# A minibinder against a Chlamydiia glutaredoxin

The target is glutaredoxin from a Chlamydiia bacterium, or possibly one domain of it.

Target sequence: MEDEHRPILILYYSPSCPFSRKVLDFIESQKLEIPLKNIEEDPNSSEELLHLGGKSQVPCLFIDGKPLYESQDIIDWLSEKKDLLK

Starting binder: SRRIRSLKRQMNRVTDVMDVVQRRMRRNAAAGRLGDAADDARLFNALHRRWLYLLRLLNEQEARERQ

The two are predicted to dock like this:
Amino acid sequence: MEDEHRPILILYYSPSCPFSRKVLDFIESQKLEIPLKNIEEDPNSSEELLHLGGKSQVPCLFIDGKPLYESQDIIDWLSEKKDLLK
Amino acid sequence: SRRIRSLKRQMNRVTDVMDVVQRRMRRNAAAGRLGDAADDARLFNALHRRWLYLLRLLNEQEARERQ
Repeated sequence: MEDEHRPILILYYSPSCPFSRKVLDFIESQKLEIPLKNIEEDPNSSEELLHLGGKSQVPCLFIDGKPLYESQDIIDWLSEKKDLLK
Repeated sequence: SRRIRSLKRQMNRVTDVMDVVQRRMRRNAAAGRLGDAADDARLFNALHRRWLYLLRLLNEQEARERQ
């Protein structure tokens, strides 16, 4: 009756970033199905992150259109919600 | 709001397809079907642009409703 359903998720990441890999490793270990946007594939992604999220920084998890930065905060959020995401 | 809920539903559909396409891309790449993987990568990027467009509309609608 509220809009409580599966959150809208996209993770922005860079494969060369150790903090991004930490989040990716967690996602894989928990078998979470989340779209993963590799910013190294798209040269405009850093500017998009700055404009949409306020920082041109990865990892960044967008949750219902709102950015969450910092790898540990992302992991904590995912860990808390993992049963909803499976 | 009815408009915000509709935008969120559309964004959910886009991210669901993005995840499916990305998993297919990985399977195609692992199987050596590199042309199919490249097609999947292009589709993923197009869906990401759709998501960006929907996000802009959502942000605008949320700002409008705060006023």

All structures and binding outcomes here are computed predictions, and none has been measured.

## Polar contacts along both helices

Trial 1 puts phenylalanine in place of the binder's Asn45 and histidine in place of its Leu52. The asparagine hydrogen-bonds to target Lys37, while the leucine only grazes the target's Tyr12, Glu48 and Leu52. Under these swaps, the predicted interface becomes much weaker. No reliable binding position emerges. The lost hydrogen bond may be responsible, but the two swaps cannot be separated.

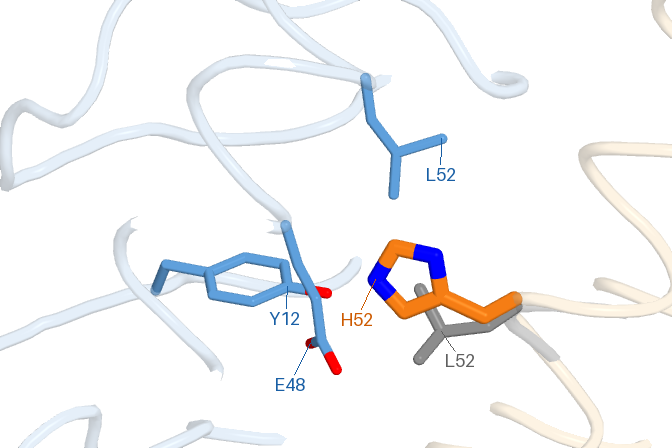
Histidine (orange) in place of binder Leu52 (gray), overlaid on the earlier pose, with the target's Tyr12, Glu48 and Leu52 in blue. Only one of the repeated predictions is pictured each time, with dashes for its possible hydrogen bonds; the text counts only contacts that most of the models share.

Trial 2 puts leucine in place of binder Lys8, which rests on target Ile8, and asparagine in place of binder Arg23, which forms a salt bridge with target Glu33. Modelled binding is severely impaired. The binder's placement becomes uncertain, perhaps because a short, neutral asparagine cannot keep that bridge.

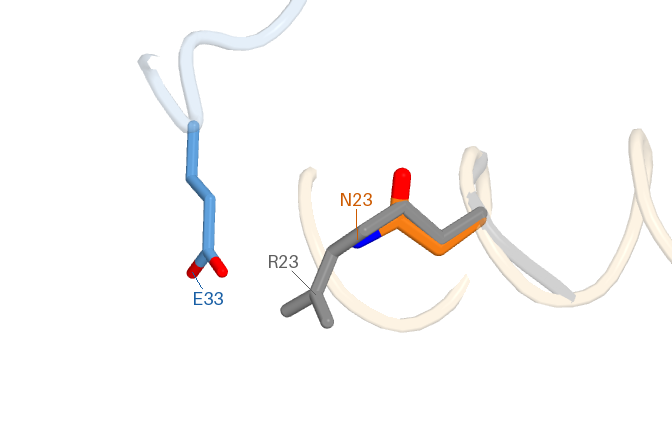
Asparagine in place of binder Arg23, overlaid on the earlier pose beside target Glu33.

Trial 3 gives the binder glycine in place of Asp16 and arginine in place of Asp19. Asp16 forms a salt bridge with target Arg6. Asp19 lies against target Glu33 and Pro35 and hydrogen-bonds to the backbone of target Ile34. The pair is expected to improve binding, and this design becomes the parent, the one on which further swaps are made.

Gly16 makes no lasting contact, and Arg19 lies against target Arg6, Glu33 and Pro35. Binder Asn12 also loses its hydrogen bond to the Arg6 backbone. Removing an acid from beside Glu33 plausibly outweighs the lost bonds and the new positive charge near Arg6, though neither swap is tested alone.

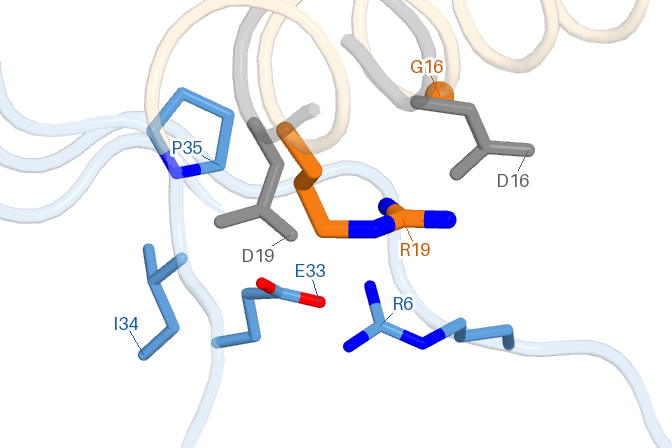
Arginine in place of binder Asp19 and glycine in place of Asp16, with target Arg6, Glu33, Ile34 and Pro35.

Trial 4 puts methionine in place of binder Asn45, the hydrogen-bond partner of target Lys37. The computed interface becomes far weaker, with no dependable pose. Methionine, like the earlier phenylalanine, has no amide oxygen to offer the lysine, which suggests that this position needs a polar acceptor.

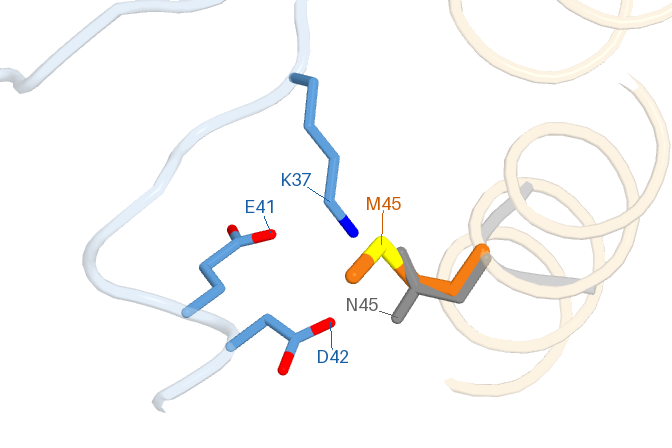
Methionine in place of binder Asn45, overlaid on the parent's pose near target Lys37, Glu41 and Asp42.

## Around the target's Ile8, Ile10 and Pro35

Trial 5 puts tyrosine in place of binder Arg19, which touches target Arg6, Glu33 and Pro35, and glutamine in place of binder Trp51, which covers target Ile10 and Phe62. Predicted binding is badly impaired, and the docking is unresolved. Glutamine is probably a poor substitute for a broad ring on that hydrophobic patch, although the tyrosine may contribute.

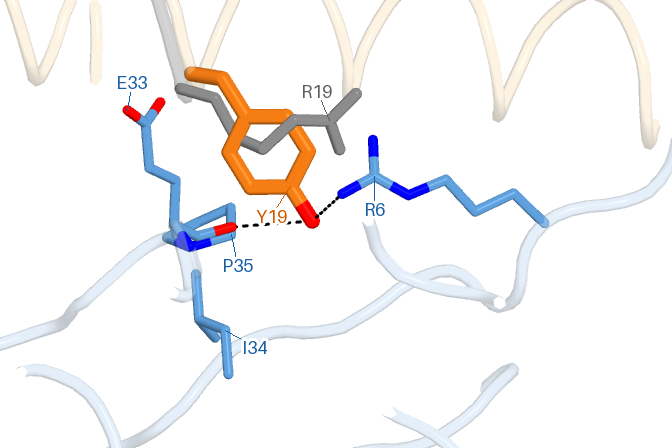
Tyrosine in place of binder Arg19, with target Arg6, Glu33, Ile34 and Pro35.

Trial 6 puts phenylalanine in place of binder Met11, which sits on target Ile8, and isoleucine in place of binder Asn59, which brushes target Leu52 and Lys66. These swaps are expected to weaken binding greatly. No trustworthy complex results, so I can only guess that a rigid ring fits poorly where methionine can flex.

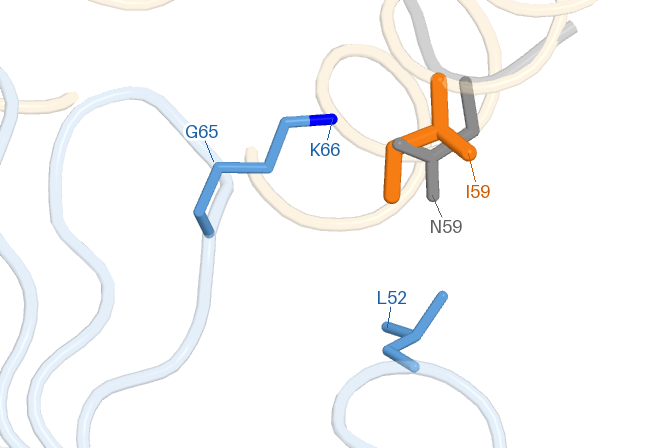
Isoleucine in place of binder Asn59, overlaid on the parent's pose near target Leu52, Gly65 and Lys66.

Trial 7 puts phenylalanine in place of binder Asn12, which contacts target Ile8, and glutamine in place of binder Arg56, which just reaches target His51. The modelled interface becomes neither appreciably stronger nor weaker, so the parent stays. Phe12 touches target Arg6 as well as Ile8, but binder Arg19 loses its packing against Arg6, and Gln56 has no regular partner. The gains and losses may simply cancel.

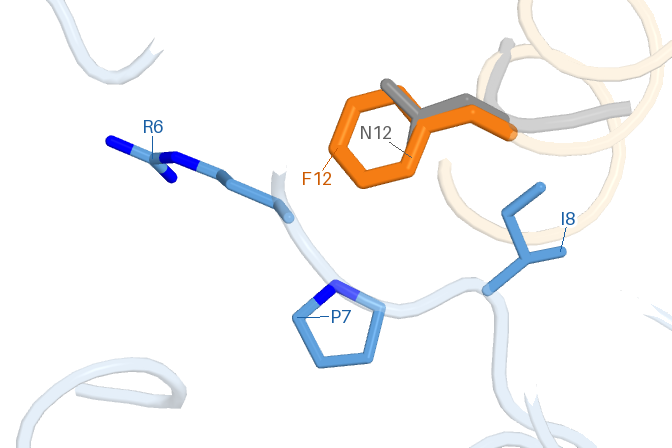
Phenylalanine in place of binder Asn12, with target Arg6, Pro7 and Ile8.

Trial 8 puts isoleucine in place of binder Met18, which nestles against target Ile10 and Pro35. Computed binding is sharply impaired, and the binder has no clear placement. Both side chains are hydrophobic and similar in volume, so shape is the likely issue: isoleucine branches near the backbone and lacks methionine's reach.

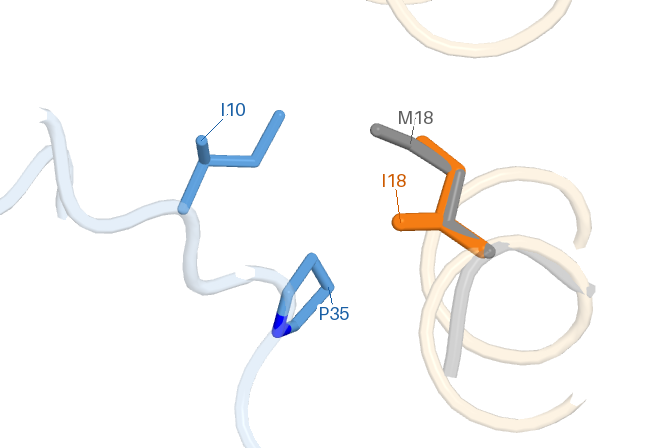
Isoleucine in place of binder Met18, overlaid on the parent's pose with target Ile10 and Pro35.

Trial 9 puts lysine in place of binder Arg19, beside target Arg6, Glu33 and Pro35. The swap is expected to weaken binding. Lys19 touches target Glu33, Ile34 and Pro35, and binder Arg56 gains a salt bridge to target Glu48. Lysine keeps a positive charge near Arg6 without packing against it, which may be the poorer bargain, but the contacts do not fully explain the result.

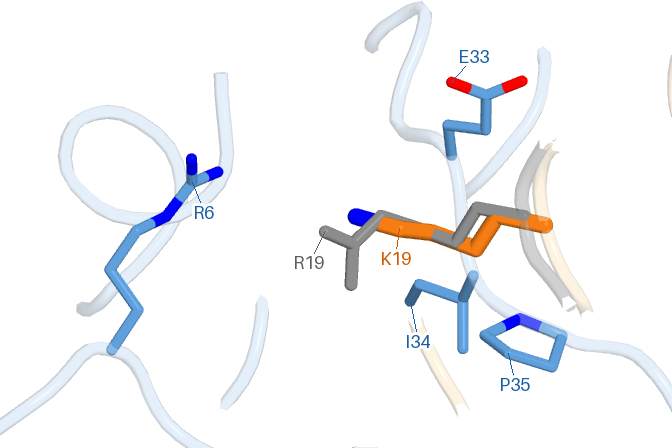
Lysine in place of binder Arg19, with target Arg6, Glu33, Ile34 and Pro35.

Trial 10 gives the binder aspartate in place of Arg19 and tyrosine in place of Trp51. The arginine meets target Arg6, Glu33 and Pro35, and the tryptophan meets target Ile10 and Phe62. The predicted interface becomes much weaker. The binder moves, setting Asp19 on target Phe19 and Tyr51 on target Pro18. An acid beside Glu33 and a smaller ring could each disfavor the original site.

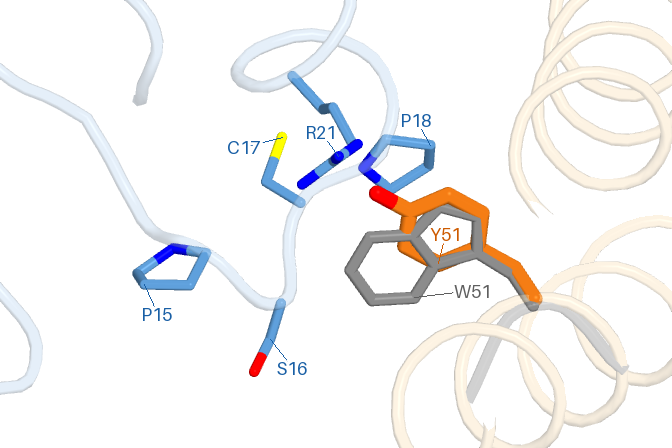
Tyrosine in place of binder Trp51, with the parent overlaid on the new pose near target Pro15, Cys17, Pro18 and Arg21.

## Hydrogen bonds at the target's strands

Trial 11 puts glutamine in place of binder His48 and tyrosine in place of binder Leu52. The histidine hydrogen-bonds to target Tyr12 and leans on both it and target Lys37, while the leucine meets the target's own Leu52. Modelled binding is heavily impaired, leaving the pose in doubt. Either losing the histidine ring or adding tyrosine's bulk could be the cause.

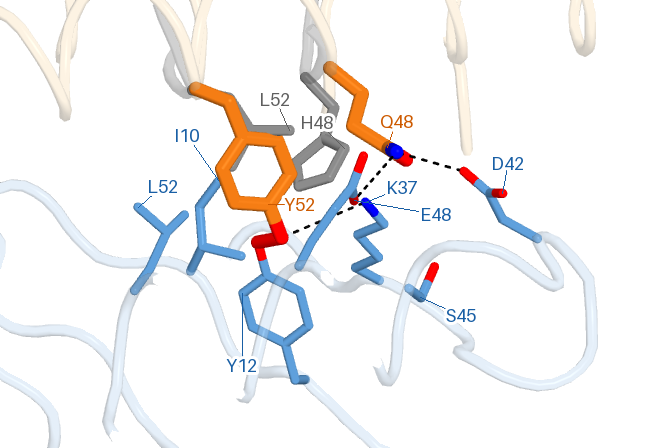
Tyrosine in place of binder Leu52 and glutamine in place of His48, with target residues including Tyr12, Lys37, Glu48 and Leu52.

Trial 12 puts aspartate in place of binder Thr15, which rests on target Ile8 and Ile10, and asparagine in place of binder Arg19, next to target Arg6, Glu33 and Pro35. The pair is expected to weaken binding severely. No convincing pose remains. Burying a carboxylate against isoleucines is probably costly, though the asparagine may share the blame.

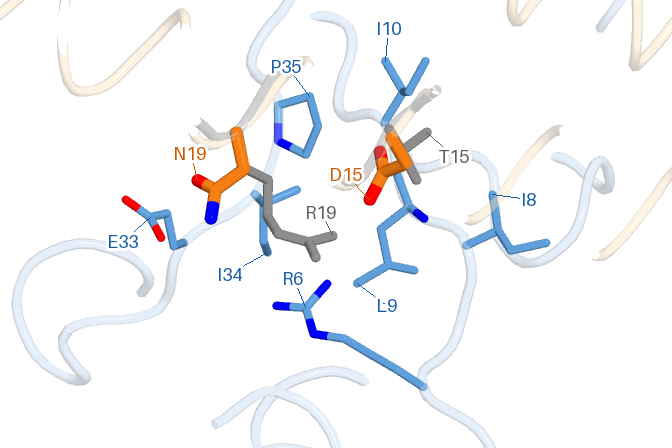
Asparagine in place of binder Arg19 and aspartate in place of Thr15, overlaid on the parent's pose near target Ile8, Ile10, Glu33 and Pro35.

Trial 13 puts aspartate in place of binder Asn12, on target Ile8, and arginine in place of binder Gln22, which touches target Leu36 and hydrogen-bonds to its backbone. The computed interface becomes far weaker, and the binder cannot be placed reliably. Arginine may not reproduce the backbone bond, and an acid may sit poorly on Ile8.

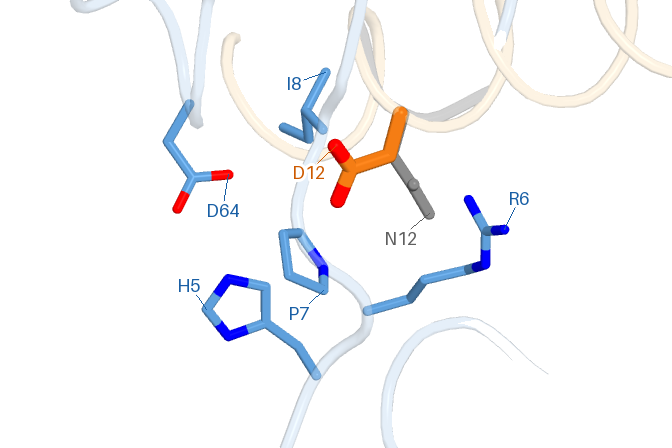
Aspartate in place of binder Asn12, overlaid on the parent's pose near target Arg6, Ile8 and Asp64.

## The flanks at the target's Glu33 and Lys66

Trial 14 puts aspartate in place of binder Arg19, against target Arg6, Glu33 and Pro35, and threonine in place of binder Asn59, which skims target Leu52 and Lys66. Predicted binding is greatly impaired. The binder docks differently, and neither new residue holds a contact. Repulsion from Glu33 is a reasonable suspect. The starting binder accommodates Asp19, but it also has the Asp16 salt bridge, which this parent lacks.

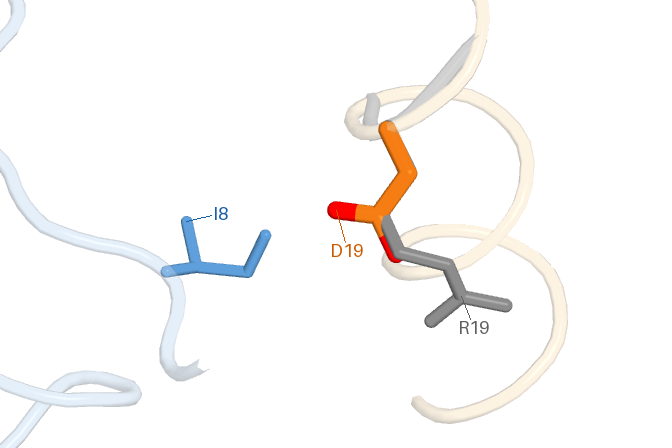
Aspartate in place of binder Arg19, with the parent overlaid on the new pose and target Ile8 drawn.

Trial 15 puts arginine in place of binder Leu55, which sits among target Leu52, Phe62 and Gly65, and leucine in place of binder Glu62, the salt-bridge partner of target Lys66. The swaps are expected to weaken binding drastically, and they yield no credible pose. One brings charge to a hydrophobic patch and the other removes an ion pair, so either could matter.

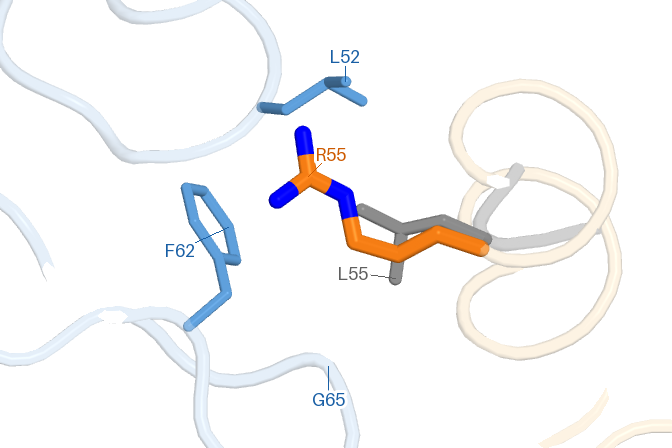
Arginine in place of binder Leu55, overlaid on the parent's pose with target Leu52, Phe62 and Gly65.

Trial 16 puts glutamate in place of binder Arg19, the neighbor of target Arg6, Glu33 and Pro35. The modelled interface becomes much weaker, with no well-defined docking. Because this swap comes alone, it is cleaner evidence that negative charge is unwelcome here, presumably owing to Glu33.

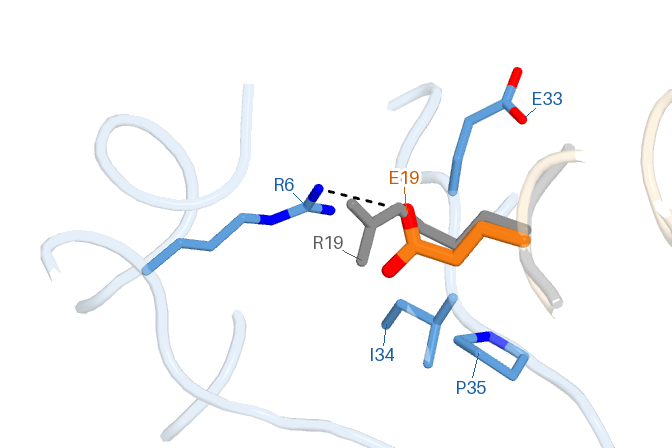
Glutamate in place of binder Arg19, with target Arg6, Glu33, Ile34 and Pro35.

Trial 17 puts isoleucine in place of binder Arg19, again at target Arg6, Glu33 and Pro35. Computed binding is improved, and this design becomes the parent. Ile19 lies against target Glu33, Ile34 and Pro35, and binder Thr15 now reaches Pro35 too. With both Arg6 and Glu33 nearby, either charge at position 19 has a neighbor that repels it. A compact hydrophobic side chain probably avoids that conflict while suiting the proline ring.

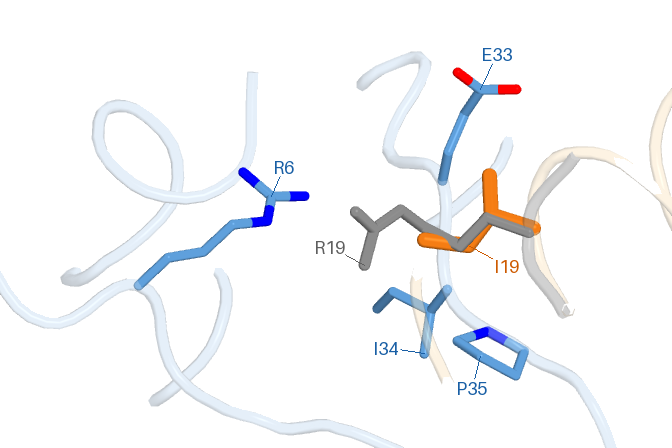
Isoleucine in place of binder Arg19, with target Arg6, Glu33, Ile34 and Pro35.

## Along the binder's first helix

Trial 18 puts isoleucine in place of binder Leu7, which has no persistent target contact, and serine in place of binder Asn12, which touches target Ile8. The pair is expected to improve binding, and both swaps pass into the parent. Ile7 still has no regular partner, and Ser12 still touches Ile8. The contacts do not explain the gain, and neither swap can claim it alone.

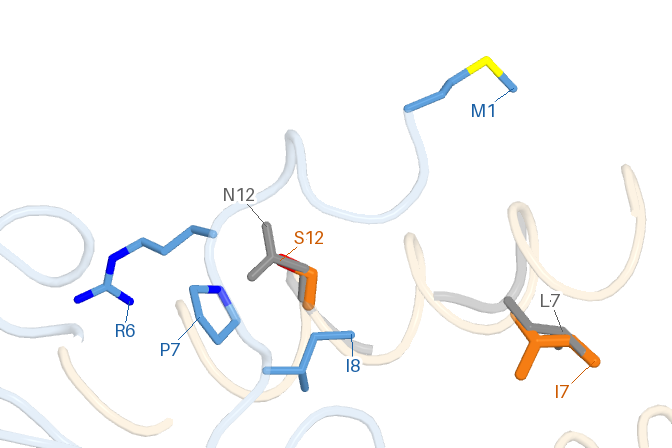
Serine in place of binder Asn12 and isoleucine in place of Leu7, with target Met1, Arg6, Pro7 and Ile8.

Trial 19 puts arginine in place of binder Gln22, which in this parent hydrogen-bonds to the backbone of target Ile34 and Leu36 and rests against Leu36. The predicted interface becomes far weaker. Arg22 still touches Leu36, but the backbone bonds vanish, and binder Phe44 loses contact with target Pro35 and Leu36. Glutamine's amide can both donate and accept hydrogen bonds, whereas arginine's side chain only donates, which probably explains the poor match. This swap could also account for trial 13.

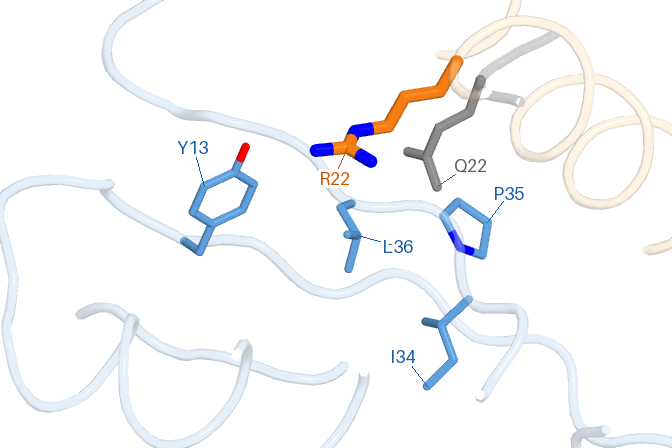
Arginine in place of binder Gln22, with target Tyr13, Ile34, Pro35 and Leu36.

## The interface as a whole

The best design comes from trial 18 and is predicted to bind far better than the starting binder, with a confidently modelled interface. It carries isoleucine in place of Leu7, serine in place of Asn12, glycine in place of Asp16 and isoleucine in place of Asp19.

Final binder: SRRIRSIKRQMSRVTGVMIVVQRRMRRNAAAGRLGDAADDARLFNALHRRWLYLLRLLNEQEARERQ

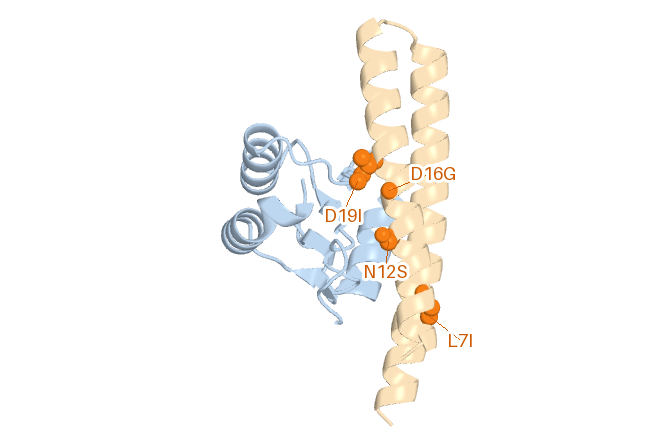
The final complex, with the target pale blue, the binder pale orange and the side chains that differ from the start as orange spheres.

The predictions favor a binder that covers the target's hydrophobic surface with well-fitted side chains. On the binder's first helix, Lys8, Met11 and Ser12 meet target Ile8, while Thr15 and a flexible Met18 meet target Ile10 and Pro35. On its second, Phe44 lies over target Pro35, Leu36 and Lys37, and Trp51 and Leu55 share target Phe62. At binder position 19, between opposite target charges, uncharged isoleucine does best of the residues tried. Binder position 12 appears more tolerant, accepting serine or phenylalanine.

The predictions also favor amides at binder positions 22 and 45, with glutamine bonding to the target's backbone and asparagine to target Lys37. Binder His48, Arg23 and Glu62 pair with target Tyr12, Glu33 and Lys66, respectively, and seem worth keeping. Their support, like that for binder Lys8, Met11, Thr15, Trp51 and Leu55, comes only from paired swaps, and Phe44 is untested. The clearest things to avoid in the binder are an acid at position 19, a branched isoleucine at 18, arginine at 22 and a hydrophobic side chain at 45.